The target is a stress-response A/B barrel domain-containing protein from Sordariomycetes.

Target sequence: MSITHTVLFQFKADANPEDVKAACARFKALKADCLHPTTNSAYISSLKGGQDNSHEGLQNGITHGFVVEFGSAEDRDYYVKTDPAHQAFIKSVGGLVDKAIVVDFSDGVY

Starting nanobody, numbered sequentially along the chain: EVQLVESGGGTVQPGGSLRLSCEVSGTGFSIYLMGWDRQAPGKQRELVATIFSGGTTIYADSVKGRFAISRDKDKNTVYLEMNNLKPEDTAVYYCDVLTKEDGTSIFRFSWGQGTQVTVSS

A model of the two together, with the target as the first chain:
């Protein structure tokens, strides 16, 4: 069953804008850099993200959103728990981010 | 609320060793990763070592083979064993943690106040 992994970041207000752009580029690069442990092939189906541009005023401090699609819960679990590219990315953004919100779901499951 | 207390810093000669420790205290969260960063005067803060909840470790290339990170799961304490220290290792060392707030989807990075490590030439 496919998993949609949603990550919302609040980047620090005083973060260097070029550092934020580079962090977003590193996140986007995970689609190619995250490799399945047995096949050594990319396993992320889709990775999209960008700066918030909502006009409703309901961001609650969130500045950027990212959506990652996995073909299975097993691939999502490997990504979250083990994948070395993902783990390096998480550490690399620690100085730029105040908080992250993570919500995972399968389409149509309520 | 997360509180971090570093200890173990000090002054040593080149080739010496130090062991840093950091105790993470508070309630209402679980720990996703613990680690150490450092900042030398006039330089940007840089990653030194990280240990994730599953046991995976990451090291900066400049410390690989000389530093070892470990954790005590029962006490939420992370250690950095620093061996064969060089003048280039002189910096303020910060403990860091990524926590998940219980009952929510919120993750937060938190940092300690830092401990000075000085390697005199």
């Amino acid at each position: 069953m496919s998993i949609t992994h949603t990550v919302l970041f609040q980047f620090k207000a005083d973060a260097n804008p070029e550092d934020v752009k580079a962090a977003c580029a590193r996140f986007k690069a995970l689609k190619a850099d995250c490799l399945h442990p047995t096949t050594n092939s990319a396993y992320i189906s889709s990775l999209k993200g960008g700066q918030d541009n909502s006009h409703e005023g309901l961001q609650n401090g969130i500045t950027h959103g990212f959506v990652v699609e996995f073909g299975s819960a097993e691939d999502r679990d490997y990504y979250v728990k083990t994948d070395p590219a993902h783990q390096a990315f998480i550490k690399s953004v620690g100085g730029l981010v105040d908080k992250a919100i993570v919500v995972d779901f399968s389409d149509g499951v309520y | 609320e997360v509180q971090l207390v570093e200890s173990g810093g000090g002054t040593v000669q080149p080739g010496g060793s130090l062991r840093l420790s950091c105790e993470v205290s508070g309630t209402g969260f679980s720990i996703y990763l613990m680690g150490w960063d450092r900042q030398a005067p006039g330089k940007q803060r840089e990653l030194v070592a990280t240990i994730f909840s599953g046991g995976t470790t990451i090291y900066a290339d400049s410390v690989k083979g000389r530093f070892a990170i470990s954790r005590d799961k029962d006490k939420n304490t992370v250690y950095l064993e620093m061996n064969n220290l060089k003048p280039e290792d002189t910096a303020v060392y910060y403990c860091d943690v990524l926590t998940k707030e219980d009952g929510t989807s919120i993750f937060r990075f938190s940092w300690g106040q830092g401990t000075q490590v000085t390697v005199s030439s």

Nothing here was measured: all structures and effects on binding are computed predictions.

The predicted interface with Phe109→Tyr in the binder's CDR3 is about as good as that of the starting design, which is retained. Phe109 rests on Gly94 in a target helix. Tyrosine keeps this contact, reaches target Val97 and hydrogen-bonds to the backbone of target Ile90. The new bond may only repay the cost of taking the hydroxyl out of water.

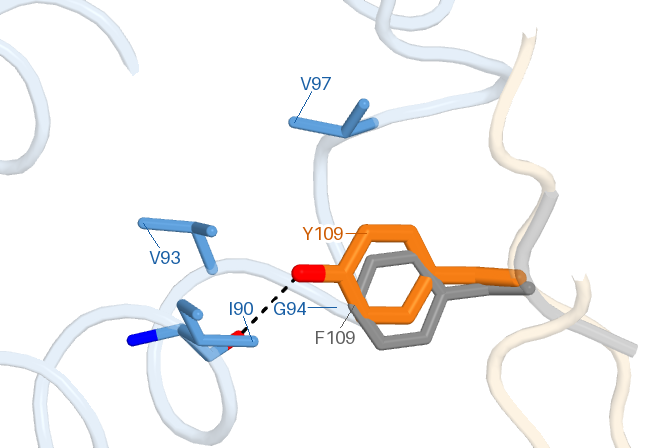
Phe109→Tyr near target Ile90, Val93, Gly94 and Val97, with the old side chain gray, the new one orange and target residues blue. The close-ups each come from a single predicted structure, whose polar contacts are dashed; some don't hold up in repeat predictions, and the text doesn't count them.

Between the starting design and the CDR2 variant Thr56→Asn, the better predicted binder is the variant, which becomes the best design so far. Threonine only lies against the target's helical Gln87, whereas asparagine also hydrogen-bonds to it. Pairing one amide with another plausibly accounts for the gain.

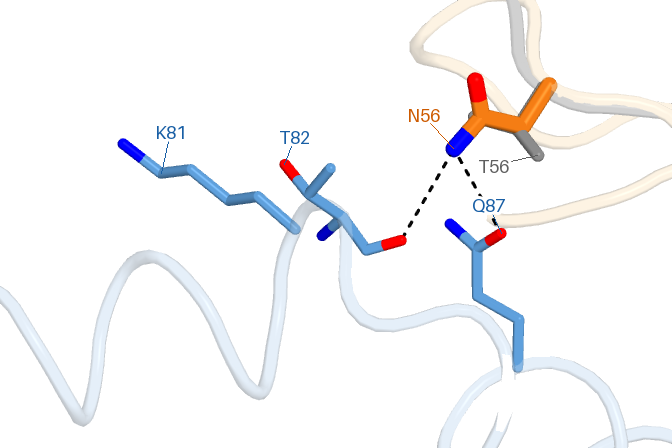
Thr56→Asn near target Lys81, Thr82 and Gln87.

With Ser105→Thr in CDR3, the binder is expected to be inferior, and serine stays. Both residues pair backbone to backbone with Val102 in a target strand, but threonine lacks serine's additional hydrogen bond to that residue. Binder Ile58 also loses touch with target Ala88. A branched side chain may fit poorly this close to the strand.

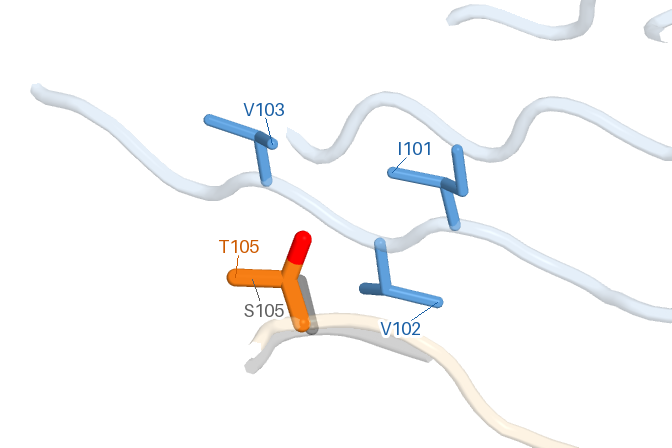
Ser105→Thr near target Ile101, Val102 and Val103.

Leu33→Tyr + Ser105→Ala gives a far better predicted interface than the best design so far, and both swaps are carried forward. In CDR1, Leu33 only grazes target Ile90, while the tyrosine ring lies against both Ile90 and Lys91. Ala105 keeps the backbone pairing with target Val102 without serine's extra bond, so that bond appears dispensable. Binder Tyr32 and Arg108 lose their packing against target Ile90 and Lys99, respectively. Fuller coverage of the helix could explain the gain, but the two swaps cannot be credited separately.

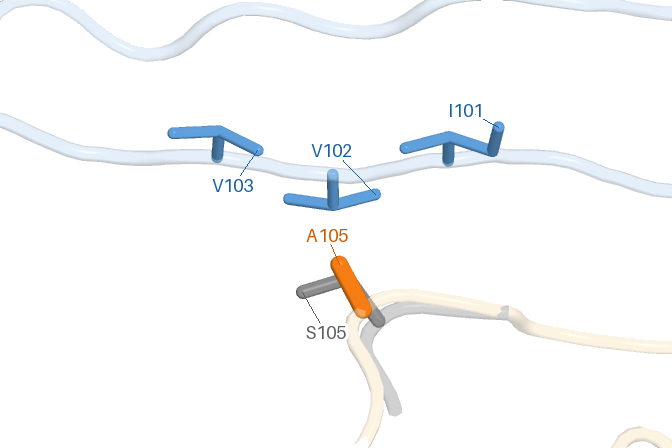
Ser105→Ala near target Ile101, Val102 and Val103.

Of the best design so far and the Ile58→Val + Asp96→Glu variant, the former is by far the better predicted binder. Ile58 in CDR2 covers target Gln87 and Ala88, and the shorter valine makes no lasting contact. In CDR3, glutamate preserves aspartate's salt bridge to target Lys91. The lost packing is the visible difference, although this variant alone cannot divide the cost between the swaps.

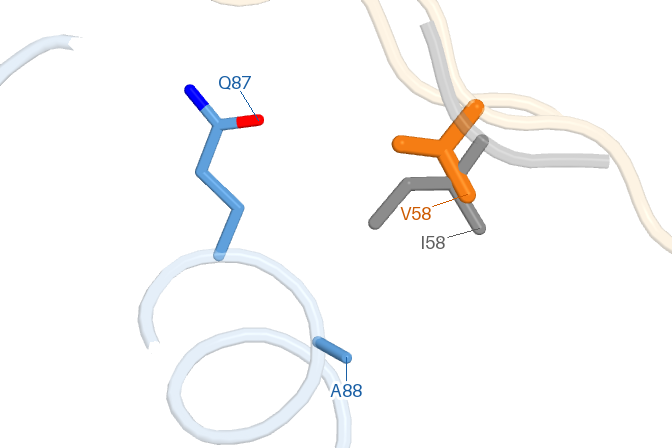
Ile58→Val near target Gln87 and Ala88.

With only Asp96→Glu installed, the binder is predicted to be inferior, so aspartate stays. The salt bridge to target Lys91 persists, and the contacts do not explain the loss; the longer, more flexible side chain may be harder to accommodate. The penalty is smaller than that of the double swap, suggesting that shortening Ile58 carries its own cost.

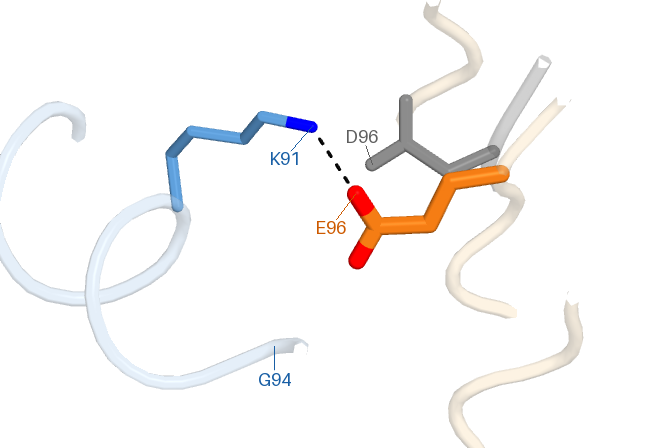
Asp96→Glu near target Lys91 and Gly94.

The modelled interface for Phe52→Leu in CDR2 is far worse than that of the best design so far. Leucine still touches target Gln87, but binder Asn56 loses its hydrogen bond to that residue and binder Ile58 leaves target Ala88. Binder Ile106 gains contact with target Ile101, while binder Arg108 comes near the like-charged target Lys99. The flat ring may hold CDR2 against the helix in a way leucine cannot.

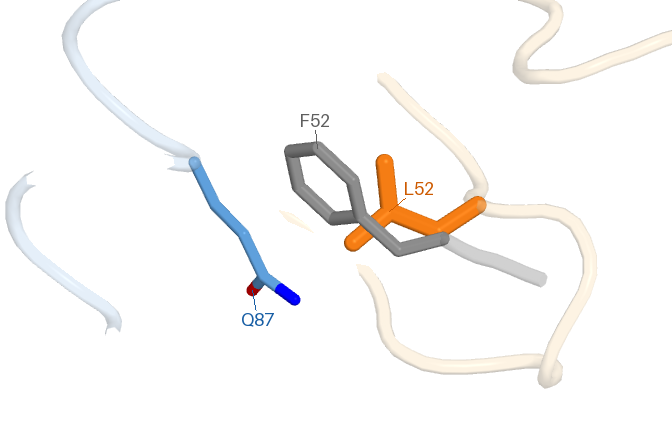
Phe52→Leu near target Gln87.

Between Phe109→Ser and the best design so far, the prediction strongly favors the existing design. Serine hydrogen-bonds to the backbone of target Gly94 but gives up the ring's packing on Gly94 and Val97. Binder Tyr32 regains contact with target Ile90, without rescuing the variant. Glycine leaves the helix surface open, and a large ring probably covers it much better than a small polar group.

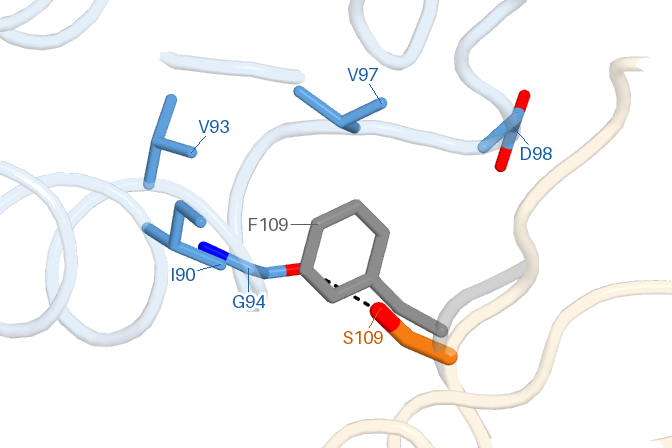
Phe109→Ser near target Ile90, Val93, Gly94, Val97 and Asp98.

Installing Tyr32→Phe + Phe107→Asn is expected to make a far inferior binder, and neither swap is kept. In CDR1, removing the hydroxyl eliminates the hydrogen bond to the backbone of target Val80. In CDR3, Asn107 retains backbone pairing with target Ala100 and adds another hydrogen bond and packing there, but loses the ring's contact with target Val102. Either loss could be responsible.

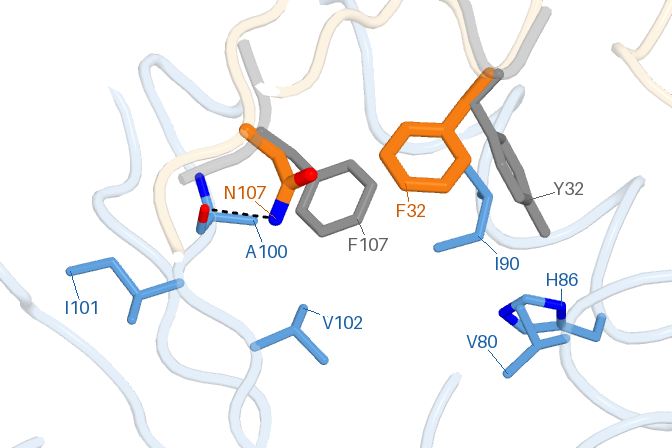
Phe107→Asn + Tyr32→Phe near target Val80, His86, Ile90, Ala100, Ile101 and Val102.

The predicted interface for Tyr32→Thr roughly equals that of the best design so far, which remains unchanged. Threonine loses the bond to target Val80 and makes no persistent contact of its own. That bond therefore seems to contribute little, which points to Phe107→Asn as the likelier cause of the preceding loss, although it is not tested alone.

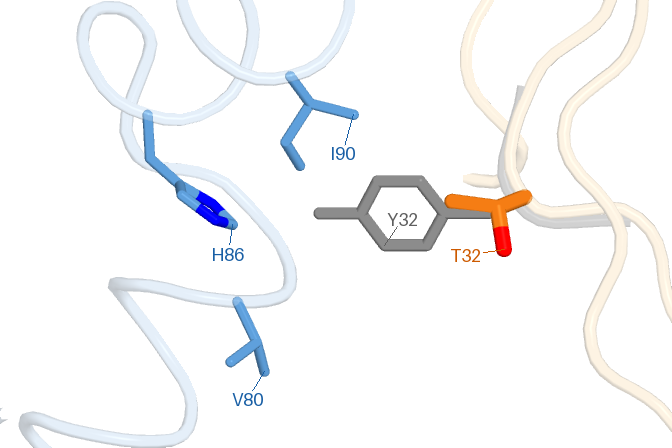
Tyr32→Thr near target Val80, His86 and Ile90.

Of the best design so far and the CDR2 variant Thr50→Ile, the former is the much better predicted binder. Both side chains touch target Lys91, but with isoleucine present, binder Ile58 loses contact with target Ala88. A larger, nonpolar group may crowd the lysine or suit its charged end less well than threonine, which hydrogen-bonds to it in the starting design.

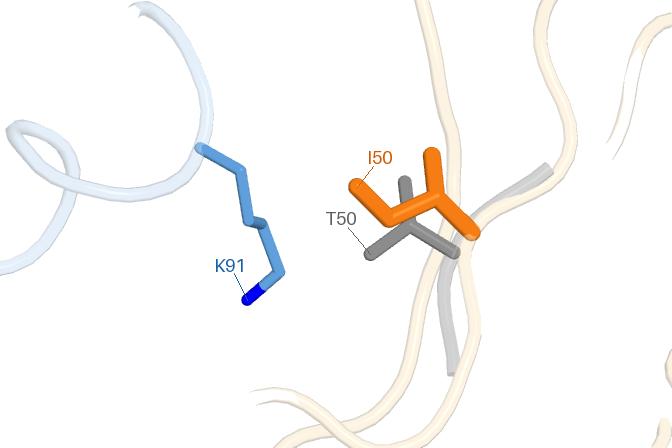
Thr50→Ile near target Lys91.

With Phe109→Tyr installed, this time alongside Tyr33, Asn56 and Ala105, the binder is predicted to be about equivalent, and phenylalanine stays. Tyrosine preserves the packing on target Gly94 and Val97 and again bonds to the backbone of target Ile90. Binder Tyr32 returns to Ile90, and binder Arg108 presses against the like-charged target Lys99. The ring appears to matter much more than the hydroxyl.

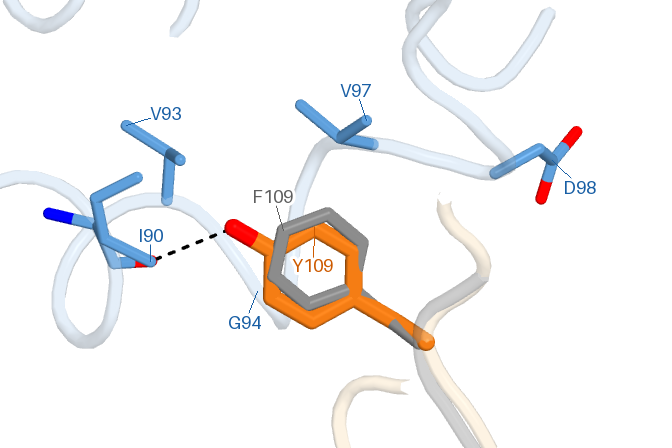
Phe109→Tyr near target Ile90, Val93, Gly94, Val97 and Asp98.

The computed interface for Tyr32→Ile is about level with that of the best design so far, and the swap is not adopted. Like threonine, isoleucine gives up the bond to target Val80 and finds no stable replacement. Tolerance of both a polar and a nonpolar residue suggests that this position is peripheral.

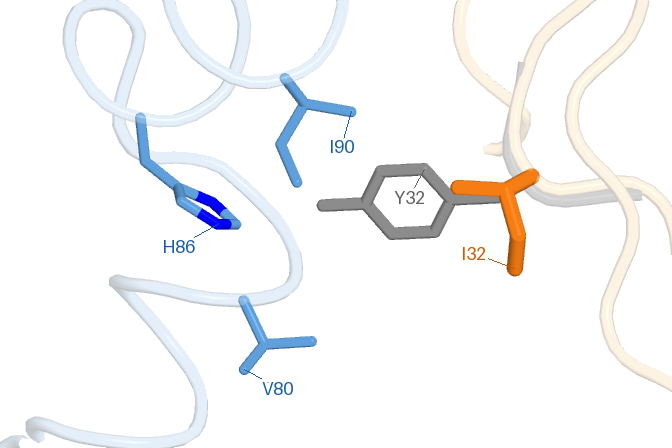
Tyr32→Ile near target Val80, His86 and Ile90.

Between the CDR3 variant Arg108→Tyr and the best design so far, the better predicted binder is the variant, which is carried forward. Arginine only brushes target Asp98 and Lys99, whereas tyrosine settles against Lys99. Binder Phe109 gains packing on target Val93 and a backbone pairing with Asp98, and binder framework residue Trp111 bonds to the backbone of target Gly94. Replacing a positive charge beside the lysine with a neutral ring probably lets the loop sit closer.

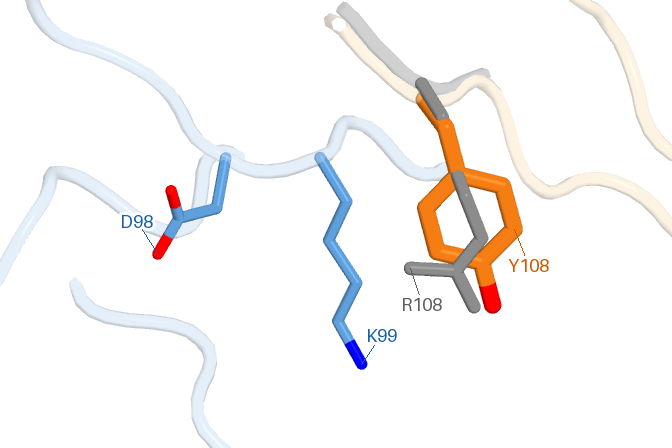
Arg108→Tyr near target Asp98 and Lys99.

With Tyr33→Trp, the binder is expected to be far inferior, so tyrosine stays. Tryptophan touches target Lys91 but no longer Ile90. Binder Thr50 gains a hydrogen bond to Lys91, while binder Asn56 and Trp111 lose theirs to the backbones of target Thr82 and Gly94. The larger ring system may shift the nanobody on the helix.

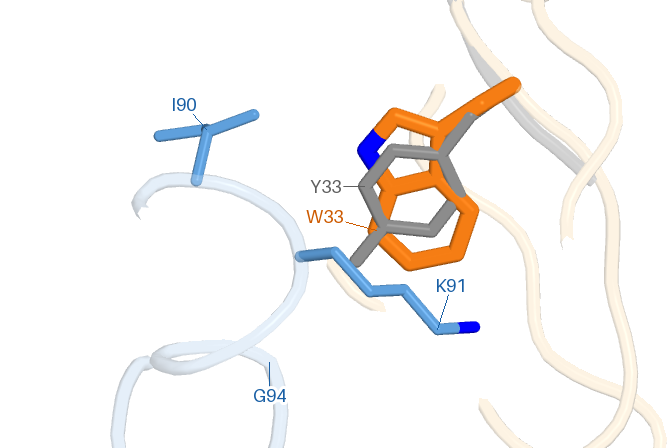
Tyr33→Trp near target Ile90, Lys91 and Gly94.

The predicted interface for Phe52→Glu + Ala105→Leu is far worse than that of the best design so far, and both swaps are dropped. Glu52 touches and hydrogen-bonds to target Gln87, but binder Asn56 loses its bonds to target Thr82 and Gln87, and binder Ile58 shifts from target Ala88 to Gln87. Leu105 loses the backbone pairing with target Val102 and only skims the strand. Both regions are disturbed, so neither swap can be blamed alone.

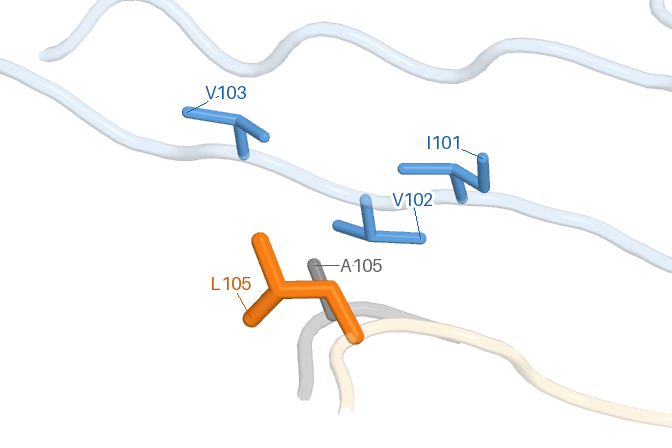
Ala105→Leu near target Ile101, Val102 and Val103.

The best design overall carries Leu33→Tyr + Thr56→Asn + Ser105→Ala + Arg108→Tyr. It is predicted to bind far better than the starting nanobody, and its interface is modelled with confidence.

Final sequence: EVQLVESGGGTVQPGGSLRLSCEVSGTGFSIYYMGWDRQAPGKQRELVATIFSGGNTIYADSVKGRFAISRDKDKNTVYLEMNNLKPEDTAVYYCDVLTKEDGTAIFYFSWGQGTQVTVSS

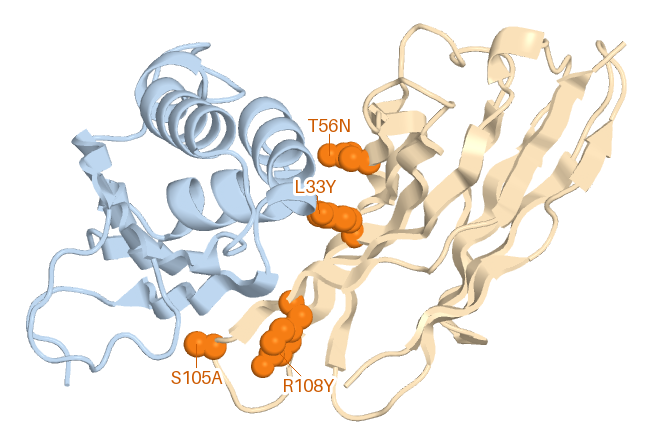
The final complex, with the target pale blue, the binder pale orange and side chains that differ from the start shown as orange spheres.

The predictions favor a binder that grips both a helix and a strand of this target. On the helix, target Lys91 forms salt bridges with binder Asp37 and Asp96 and is flanked by binder Tyr33, Leu47 and Thr50. Around target Gln87 and Ala88, the preferred binder residues are an aromatic at 52, a hydrogen-bonding asparagine at 56 and probably isoleucine at 58. The surface around target Gly94 suits a ring at binder position 109, either phenylalanine or tyrosine, alongside Trp111.

Along the strand, binder residues 105, 107 and 109 pair with the backbones of target Val102, Ala100 and Asp98. The models favor a neutral aromatic at 108 against target Lys99 and, less certainly, a small unbranched residue at 105 and phenylalanine at 107. Binder position 32 is tolerant. The predictions argue against a positive charge beside target Lys99, against enlarging binder Tyr33, Thr50 or Asp96 around target Lys91, and against trading aromatic packing for a single polar contact.